# Fitting a nanobody to the sulfur carrier subunit of molybdopterin synthase

A hydrophobic patch bordered by charges poses a double problem: a binder must cover the nonpolar side chains while finding partners for the polar groups around them. The target here, the sulfur carrier subunit of molybdopterin synthase from Alphaproteobacteria, presented such a site to a nanobody. Every structure and binding effect described was computed, not measured.

Target sequence: MKVNFLYFSWIREILGKREETIDIPSSIKTVMQLLDWQRNRGNDYAIVFEKRRSEVRIAIDLQHVKNDTHLKNPKEIAFFPPVTGG

Starting nanobody: QVQLQESGGGLVQAGGSLRLSCAVSGSVFGIRNMDWYRQAPGKQRELVASLKRRESPEYADSVKGRFTITRDNAKNTVYLQMNSLKPEDTAVYYCHAVLWGDEGPGYTEDYWGQGTQVTVSS

Structure prediction before any mutation:
């Protein structure tokens, strides 16, 4: 399925891109599985999605989700740091 | 210092066409939506067309079927194709953008252009 990824803040800086459209395997059903798939895409992705995973928040179609959330034909998934104060 | 610059306005006879452009410049992280508004003399500013990211365009009833909003993501530019123009379309047309901040999708900021005059003569 084709999904658009958005990358914010230090995540964007490490990956060197603000967004990308990717065809992800249909076997990926949850946010956790997506994060595991992302870390295997290269060195920079491993830094973000493995080494610094606890600093990554996820929103699907602009709604913040938990890691056990099921992907239900998402159009857009944002990866961003925790937000403080406001 | 984000700036929106409209262009493409002018004088046109009824039944004619114009294409407005709005370029977003400056330190733009990302554009959540782009809209066109218009304001005729003595009237309130009204929404004409709205294009949210990854959604179908929305239009005011008065322009449906005549106006088309499109976006060039590579250029951070939005267009308004205006066909079958009527004298009542005469107004200053404003570009409006809602931009994401770099902190996350929950931080947004609104920006307005200076406006471009469209005059439709009968």
């Amino acid at each position: 399925m084709k999904v658009n990824f958005l990358y914010f803040s230090w995540i964007r800086e490490i990956l060197g891109k603000r967004e990308e459209t990717i065809d992800i395997p249909s076997s990926i059903k949850t946010v956790m599985q997506l994060l595991d798939w992302q870390r295997n895409r290269g060195n920079d992705y491993a830094i973000v999605f493995e080494k610094r995973r606890s600093e990554v928040r996820i929103a699907i179609d602009l709604q913040h989700v938990k890691n056990d959330t099921h992907l239900k034909n998402p159009k857009e998934i944002a990866f961003f740091p925790p937000v403080t104060g406001g | 210092q984000v700036q929106l610059q409209e262009s493409g306005g002018g004088l046109v006879q009824a039944g004619g066409s114009l294409r407005l452009s709005c370029a977003v410049s400056g330190s733009v992280f990302g554009i959540r939506n782009m809209d066109w508004y218009r304001q005729a003399p003595g009237k309130q500013r009204e929404l004409v067309a709205s294009l949210k990211r990854r959604e179908s365009p929305e239009y005011a009833d008065s322009v449906k079927g005549r106006f088309t909003i499109t976006r060039d993501n590579a250029k951070n530019t939005v267009y308004l194709q205006m066909n079958s123009l009527k004298p009542e379309d005469t107004a200053v047309y404003y570009c409006h953008a809602v931009l994401w901040g770099d902190e996350g999708p929950g931080y947004t900021e609104d920006y307005w252009g200076q406006g471009t005059q469209v005059t439709v003569s009968s």

Numbering runs sequentially along each chain, rather than by an antibody convention. The target's strands supplied hydrophobic L6, F8, A78 and F80, with L62 in a nearby loop. Acidic E19 and E76 and basic R12 and R18 provided the charges. The binder's CDR1 lay against F8, R12 and R18, CDR2 faced the glutamates, and CDR3 covered the hydrophobic patch.

All substitutions were in the binder. Each trial was built on and compared with the reference, the best design up to that point.

## Trial 1: R54H/D102S/P105W/Y107S

The substitutions were R54→H/D102→S/P105→W/Y107→S. In CDR2, R54 had engaged target N4 and E76. In CDR3, D102 had bonded to target S9 and R12, P105 had rested on F8 and F80, and Y107 had met V83 and G86. Predicted affinity decreased, and no reliable pose emerged. With so much altered together, the cause could not be located.

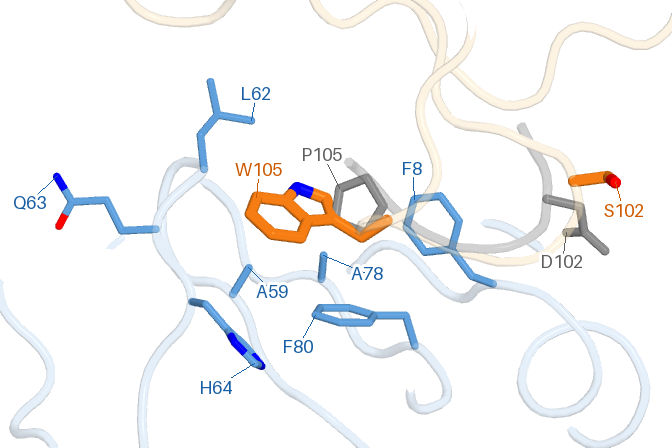
P105→W/D102→S near target F8, L62 and F80, with old side chains gray, new ones orange and target residues blue. Only one of the repeated predictions is pictured each time, with dashes for its possible hydrogen bonds; only those that persist from model to model count as bonds in the text.

## Trial 2: D102S/Y107W

D102→S/Y107→W replaced the aspartate paired with target R12 and the tyrosine hydrogen-bonded to the backbone of target G86. Again predicted affinity decreased, leaving the pose uncertain. Serine cannot form a salt bridge, a possible weakness shared with trial 1, although position 107 changed both times too.

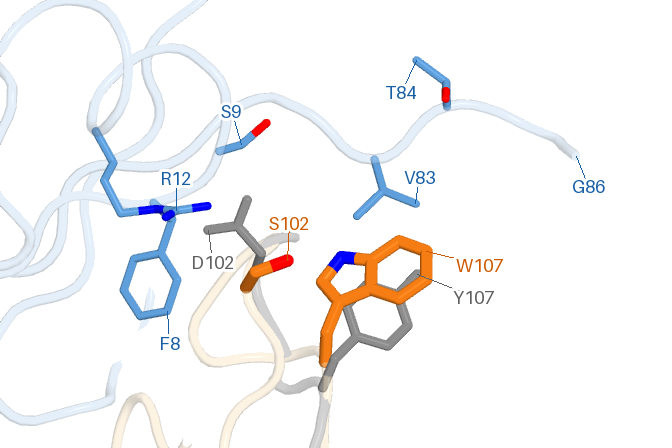
D102→S/Y107→W with target S9, R12, V83 and G86.

## Trial 3: R54H/G101T

R54→H/G101→T exchanged an arginine salt-bridged to target E76 and a glycine that only grazed target F8. Predicted affinity held roughly steady. H54 lay against target K75 and E76 and hydrogen-bonded to the latter, apparently an adequate replacement for the ion pair. T101 remained marginal.

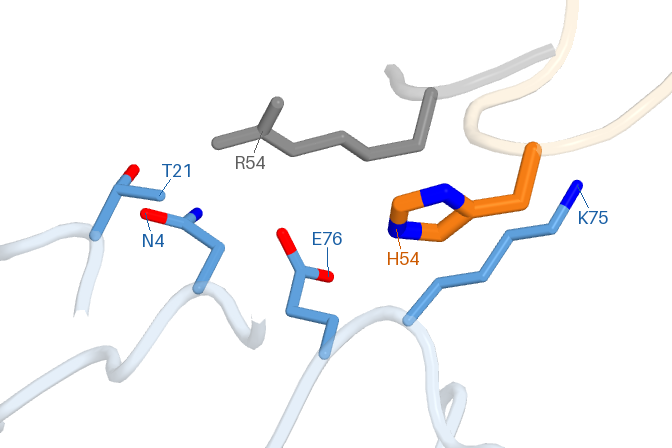
R54→H with target N4, K75 and E76.

## Trial 4: R54H/W100Y

R54→H/W100→Y altered that same arginine and the CDR3 tryptophan covering target L6, F8 and L62. There was little change in predicted affinity. Y100 kept those contacts, suggesting that a smaller ring sufficed. Both new residues hydrogen-bonded to target E76, and binder R53 gained a bond to N4.

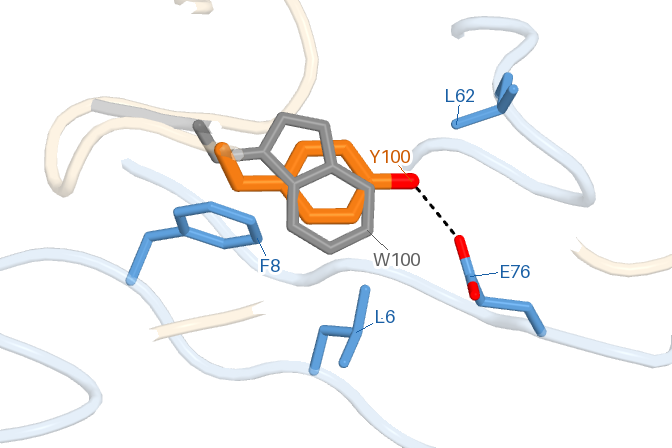
W100→Y with target L6, F8, L62 and E76.

## Trial 5: R53N/P105L/Y107G

In R53→N/P105→L/Y107→G, the outgoing arginine had bridged target E19 and E76, the proline had touched F8 and F80, and the tyrosine V83 and G86. Predicted affinity decreased, with no dependable placement of the binder. Lost charge pairing or a more flexible CDR3 could have been responsible.

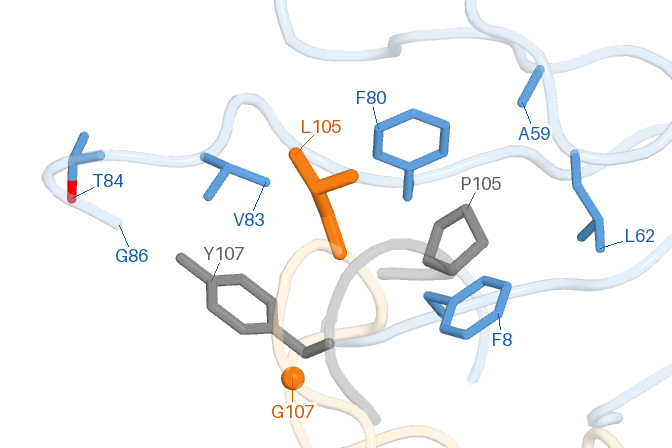
P105→L/Y107→G, with the variant overlaid on the earlier pose, near target F8, F80 and V83.

## Trial 6: G30L/R54H/G106D

G30→L/R54→H/G106→D changed two glycines without steady target contacts, in CDR1 and CDR3, along with the arginine at target N4 and E76. Predicted affinity increased, and this variant became the reference.

L30 rested against target R18, H54 hydrogen-bonded to N4 and E76, and D106 bonded to H64, while binder Y107 drew away from V83. Since R54→H had appeared in two neutral variants, the new side chains at the former glycines probably supplied the gain by widening the interface.

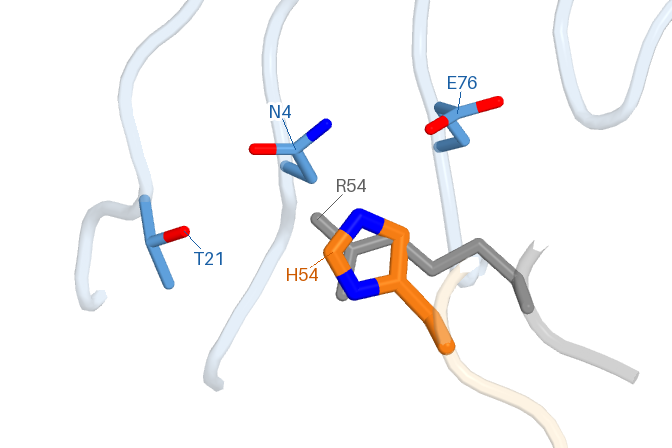
R54→H with target N4, T21 and E76.

## Trial 7: F29W/E55Q/G101D/G104A

Of the residues changed by F29→W/E55→Q/G101→D/G104→A, only F29 had been deeply engaged, touching target F8, R12 and R18. E55 had no steady partner, and the glycines brushed the aromatic patch. Predicted affinity decreased sharply, and the pose became unreliable. Tryptophan may have crowded the site of F29, or CDR3 may have needed its glycine at 104.

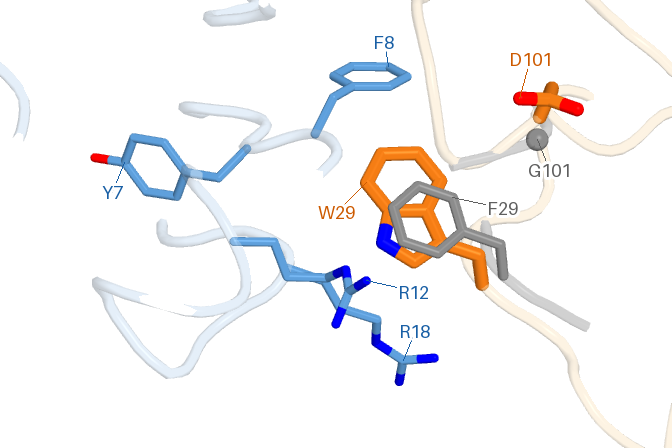
F29→W/G101→D with target F8, R12 and R18.

## Trial 8: R53V/D106A

R53→V/D106→A removed the salt bridges to target E19 and E76 and the hydrogen bond to H64. The result was a decrease in predicted affinity. V53 only skimmed target L62, and A106 touched F80. Binder R32 took up E76, but V28 and L30 lost R18, and H54 lost its bond to N4. The original polar contacts may have helped position the whole binder.

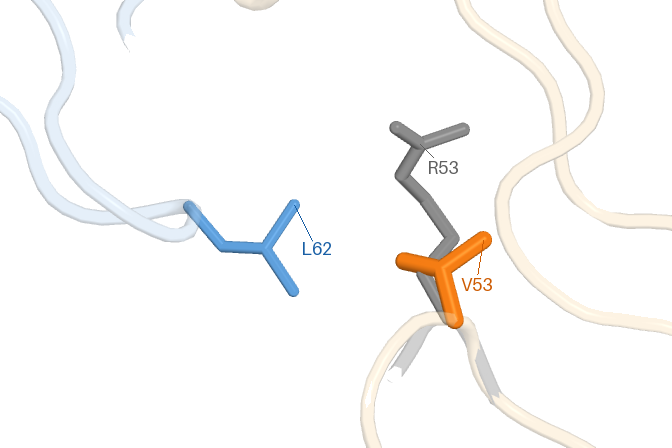
R53→V beside target L62, with the old binder overlaid on the new pose.

## Trial 9: N33R/E55G

N33→R/E55→G changed CDR1 and CDR2 residues that had no lasting contact with the target. Predicted affinity stayed about the same. Neither replacement found a partner, and binder R53 and H54 lost their bonds to target E76 without evident cost.

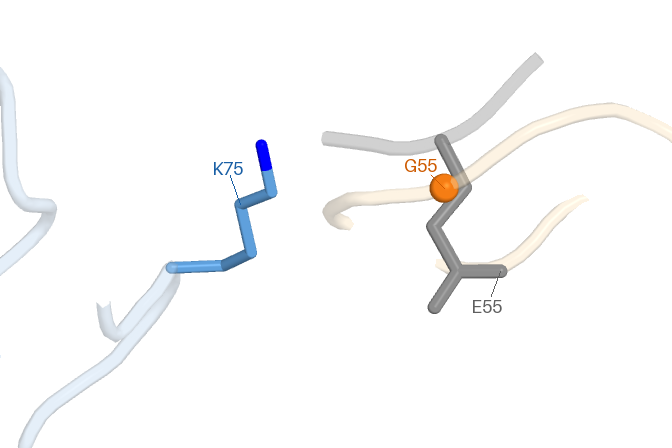
E55→G near target K75.

## Trial 10: D102E/P105F

D102→E/P105→F lengthened the acid bound to target S9 and R12 and replaced the proline lying on F8, A78 and F80. Predicted affinity was essentially unchanged. E102 kept the R12 salt bridge and the backbone bond to S9. F105 left F8 but reached A59, L62 and H64, so its broader coverage brought no evident net benefit.

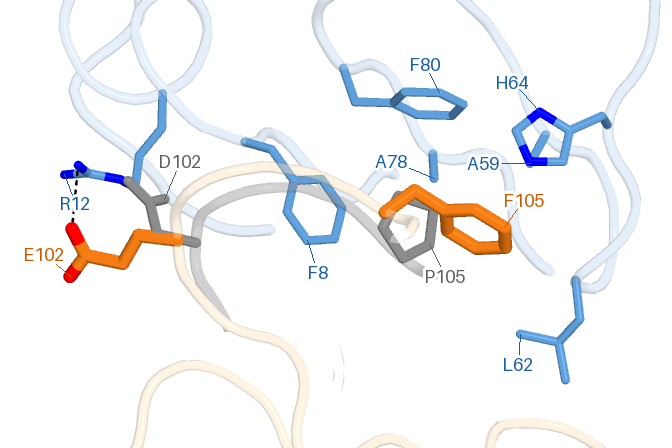
P105→F/D102→E with target F8, R12, L62, H64 and F80.

## Trial 11: R53Y/Y107V

R53→Y/Y107→V replaced the arginine between target E19 and E76 and a tyrosine now only glancing off V83. Predicted affinity decreased. Y53 touched target L6 and hydrogen-bonded to E19, V107 found no partner, and binder H54 lost its bond to E76. A neutral hydroxyl probably served the acidic pair less well than a positive charge.

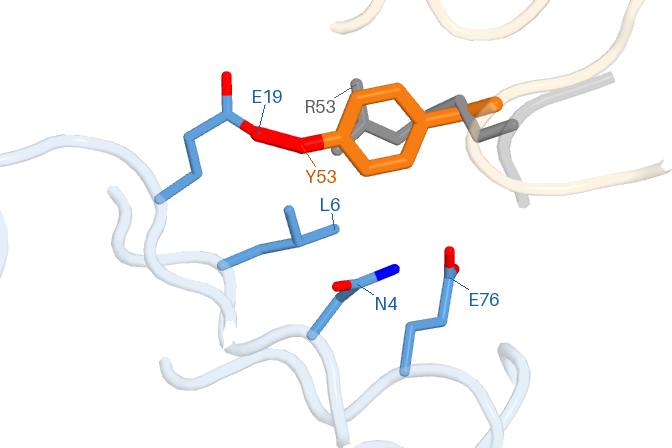
R53→Y with target L6, E19 and E76.

## Trial 12: H54Q/W100L/G104Y/P105Y

H54→Q/W100→L/G104→Y/P105→Y altered the histidine bonded to target N4 and E76 and three CDR3 residues at the hydrophobic patch, where G104 made only slight contact. A large decrease in predicted affinity followed, without a trustworthy pose. Loss of the ring at 100 and added bulk at 104 were both plausible causes.

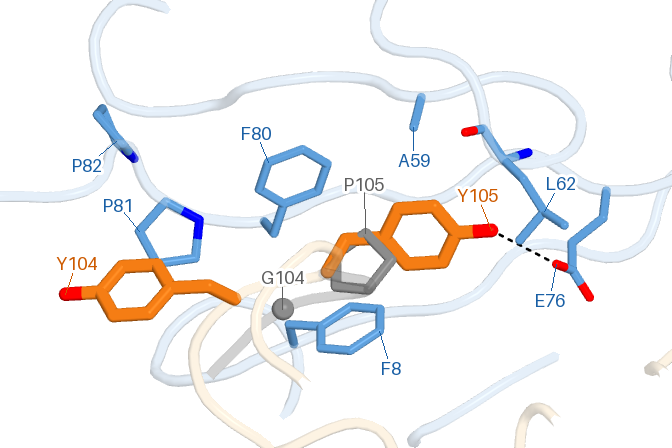
P105→Y/G104→Y with target F8, L62, F80 and P81.

## Trial 13: G101R/D106F

G101→R/D106→F replaced the glycine at the edge of target F8 and the aspartate bonded to H64. Predicted affinity increased, and both substitutions entered the reference. F106 spread over target A59, L62, H64 and F80, and binder L30 gained contact with E19. R101 hardly met the target, so added nonpolar burial seemed the likelier explanation, though an effect on loop shape remained possible.

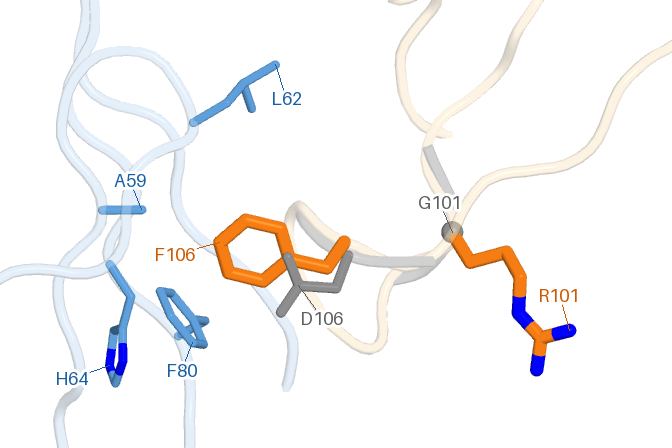
D106→F/G101→R with target A59, L62, H64 and F80.

## Trial 14: N33R/E55G/W100F/F106D

N33→R/E55→G/W100→F/F106→D changed two peripheral residues and two aromatics. N33 had been free and E55 had grazed target K75, while W100 had covered L6, F8 and L62, and F106 the surface around H64. Predicted affinity increased, making this the reference.

F100 kept the tryptophan's partners, D106 bonded to target H64 again, and binder R53 added a bond to N4. R33 and G55, neutral together in trial 9, made no steady contacts. Phenylalanine may have fitted better at 100, but the contacts did not explain why reversing the change at 106 could accompany a further gain.

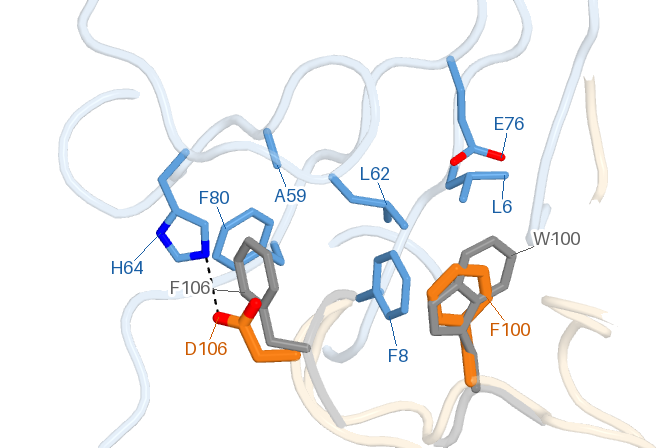
W100→F/F106→D with target L6, F8, L62, H64 and F80.

## Trial 15: L30I/F100M

L30→I/F100→M reshaped the leucine touching target L6, R18 and E19 and the ring on L6, F8 and L62. Predicted affinity decreased. I30 retained only L6, M100 no longer reached L62, and binder H54 stopped resting on N4. Both replacements were hydrophobic, so shape probably mattered.

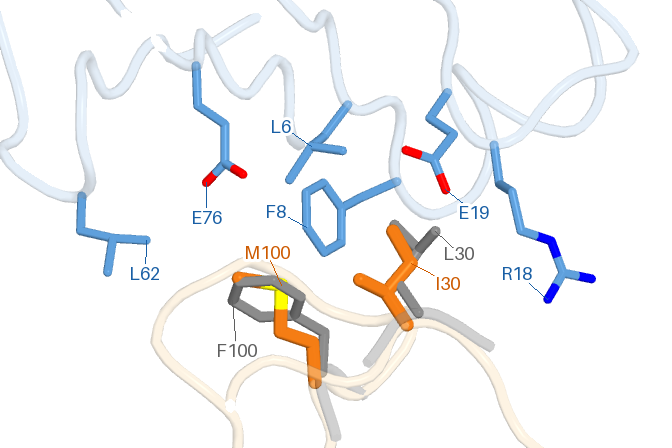
F100→M/L30→I with target L6, F8, R18, E19 and L62.

## Trial 16: R53V/R101F

R53→V/R101→F replaced one arginine bonded to target N4, E19 and E76 and another that merely brushed F8. This brought a decrease in predicted affinity. V53 made no steady contact, and binder H54 traded K75 and E76 for a bond to N4. F101 remained peripheral, pointing to the loss of R53 as the likelier cause.

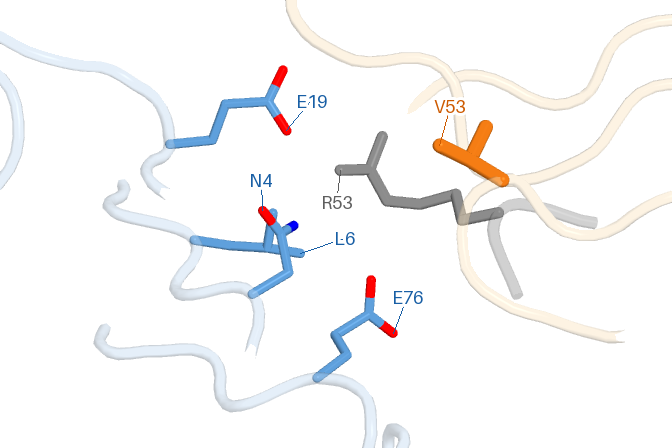
R53→V with target N4, E19 and E76.

## The resulting design

The best design came from trial 14 and carried G30→L/N33→R/R54→H/E55→G/W100→F/G101→R/G106→D. Its interface was modelled with confidence, and its predicted affinity was far above that of the starting nanobody.

Final nanobody: QVQLQESGGGLVQAGGSLRLSCAVSGSVFLIRRMDWYRQAPGKQRELVASLKRHGSPEYADSVKGRFTITRDNAKNTVYLQMNSLKPEDTAVYYCHAVLFRDEGPDYTEDYWGQGTQVTVSS

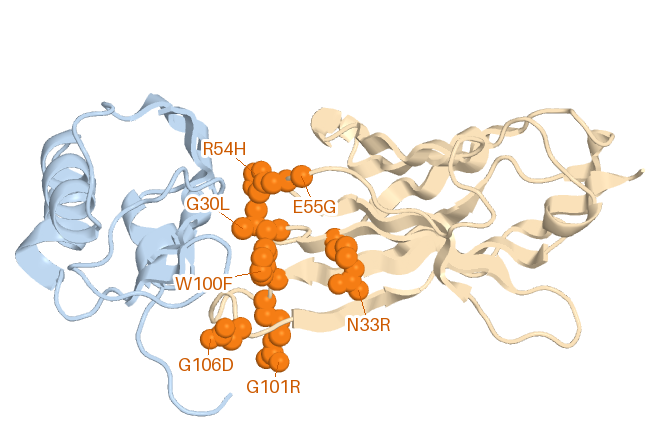
The final complex, target pale blue and binder pale orange, with side chains that differ from the start as orange spheres.

## What the target wants

The predictions favored aromatic cover for the hydrophobic patch. At binder position 100, phenylalanine, tryptophan and tyrosine all spanned target L6, F8 and L62, with F29 and P105 also meeting F8. Leucine at 30 extended the cover toward target R18 and E19.

Around the patch, they favored complementary charges: arginine at binder position 53 for target E19 and E76, and an acid at 102 for R12. Histidine or arginine served at 54, beside target N4 and E76. Position 106 could address target H64 with either aspartate or phenylalanine.

The predictions argued against removing the charge at 53 or 102, giving up the ring at 100, or enlarging F29 or G104. Variants replacing Y107 also fared poorly, although it made no steady contact in the final design. Every such change came with other substitutions, so these cautions remain inferences.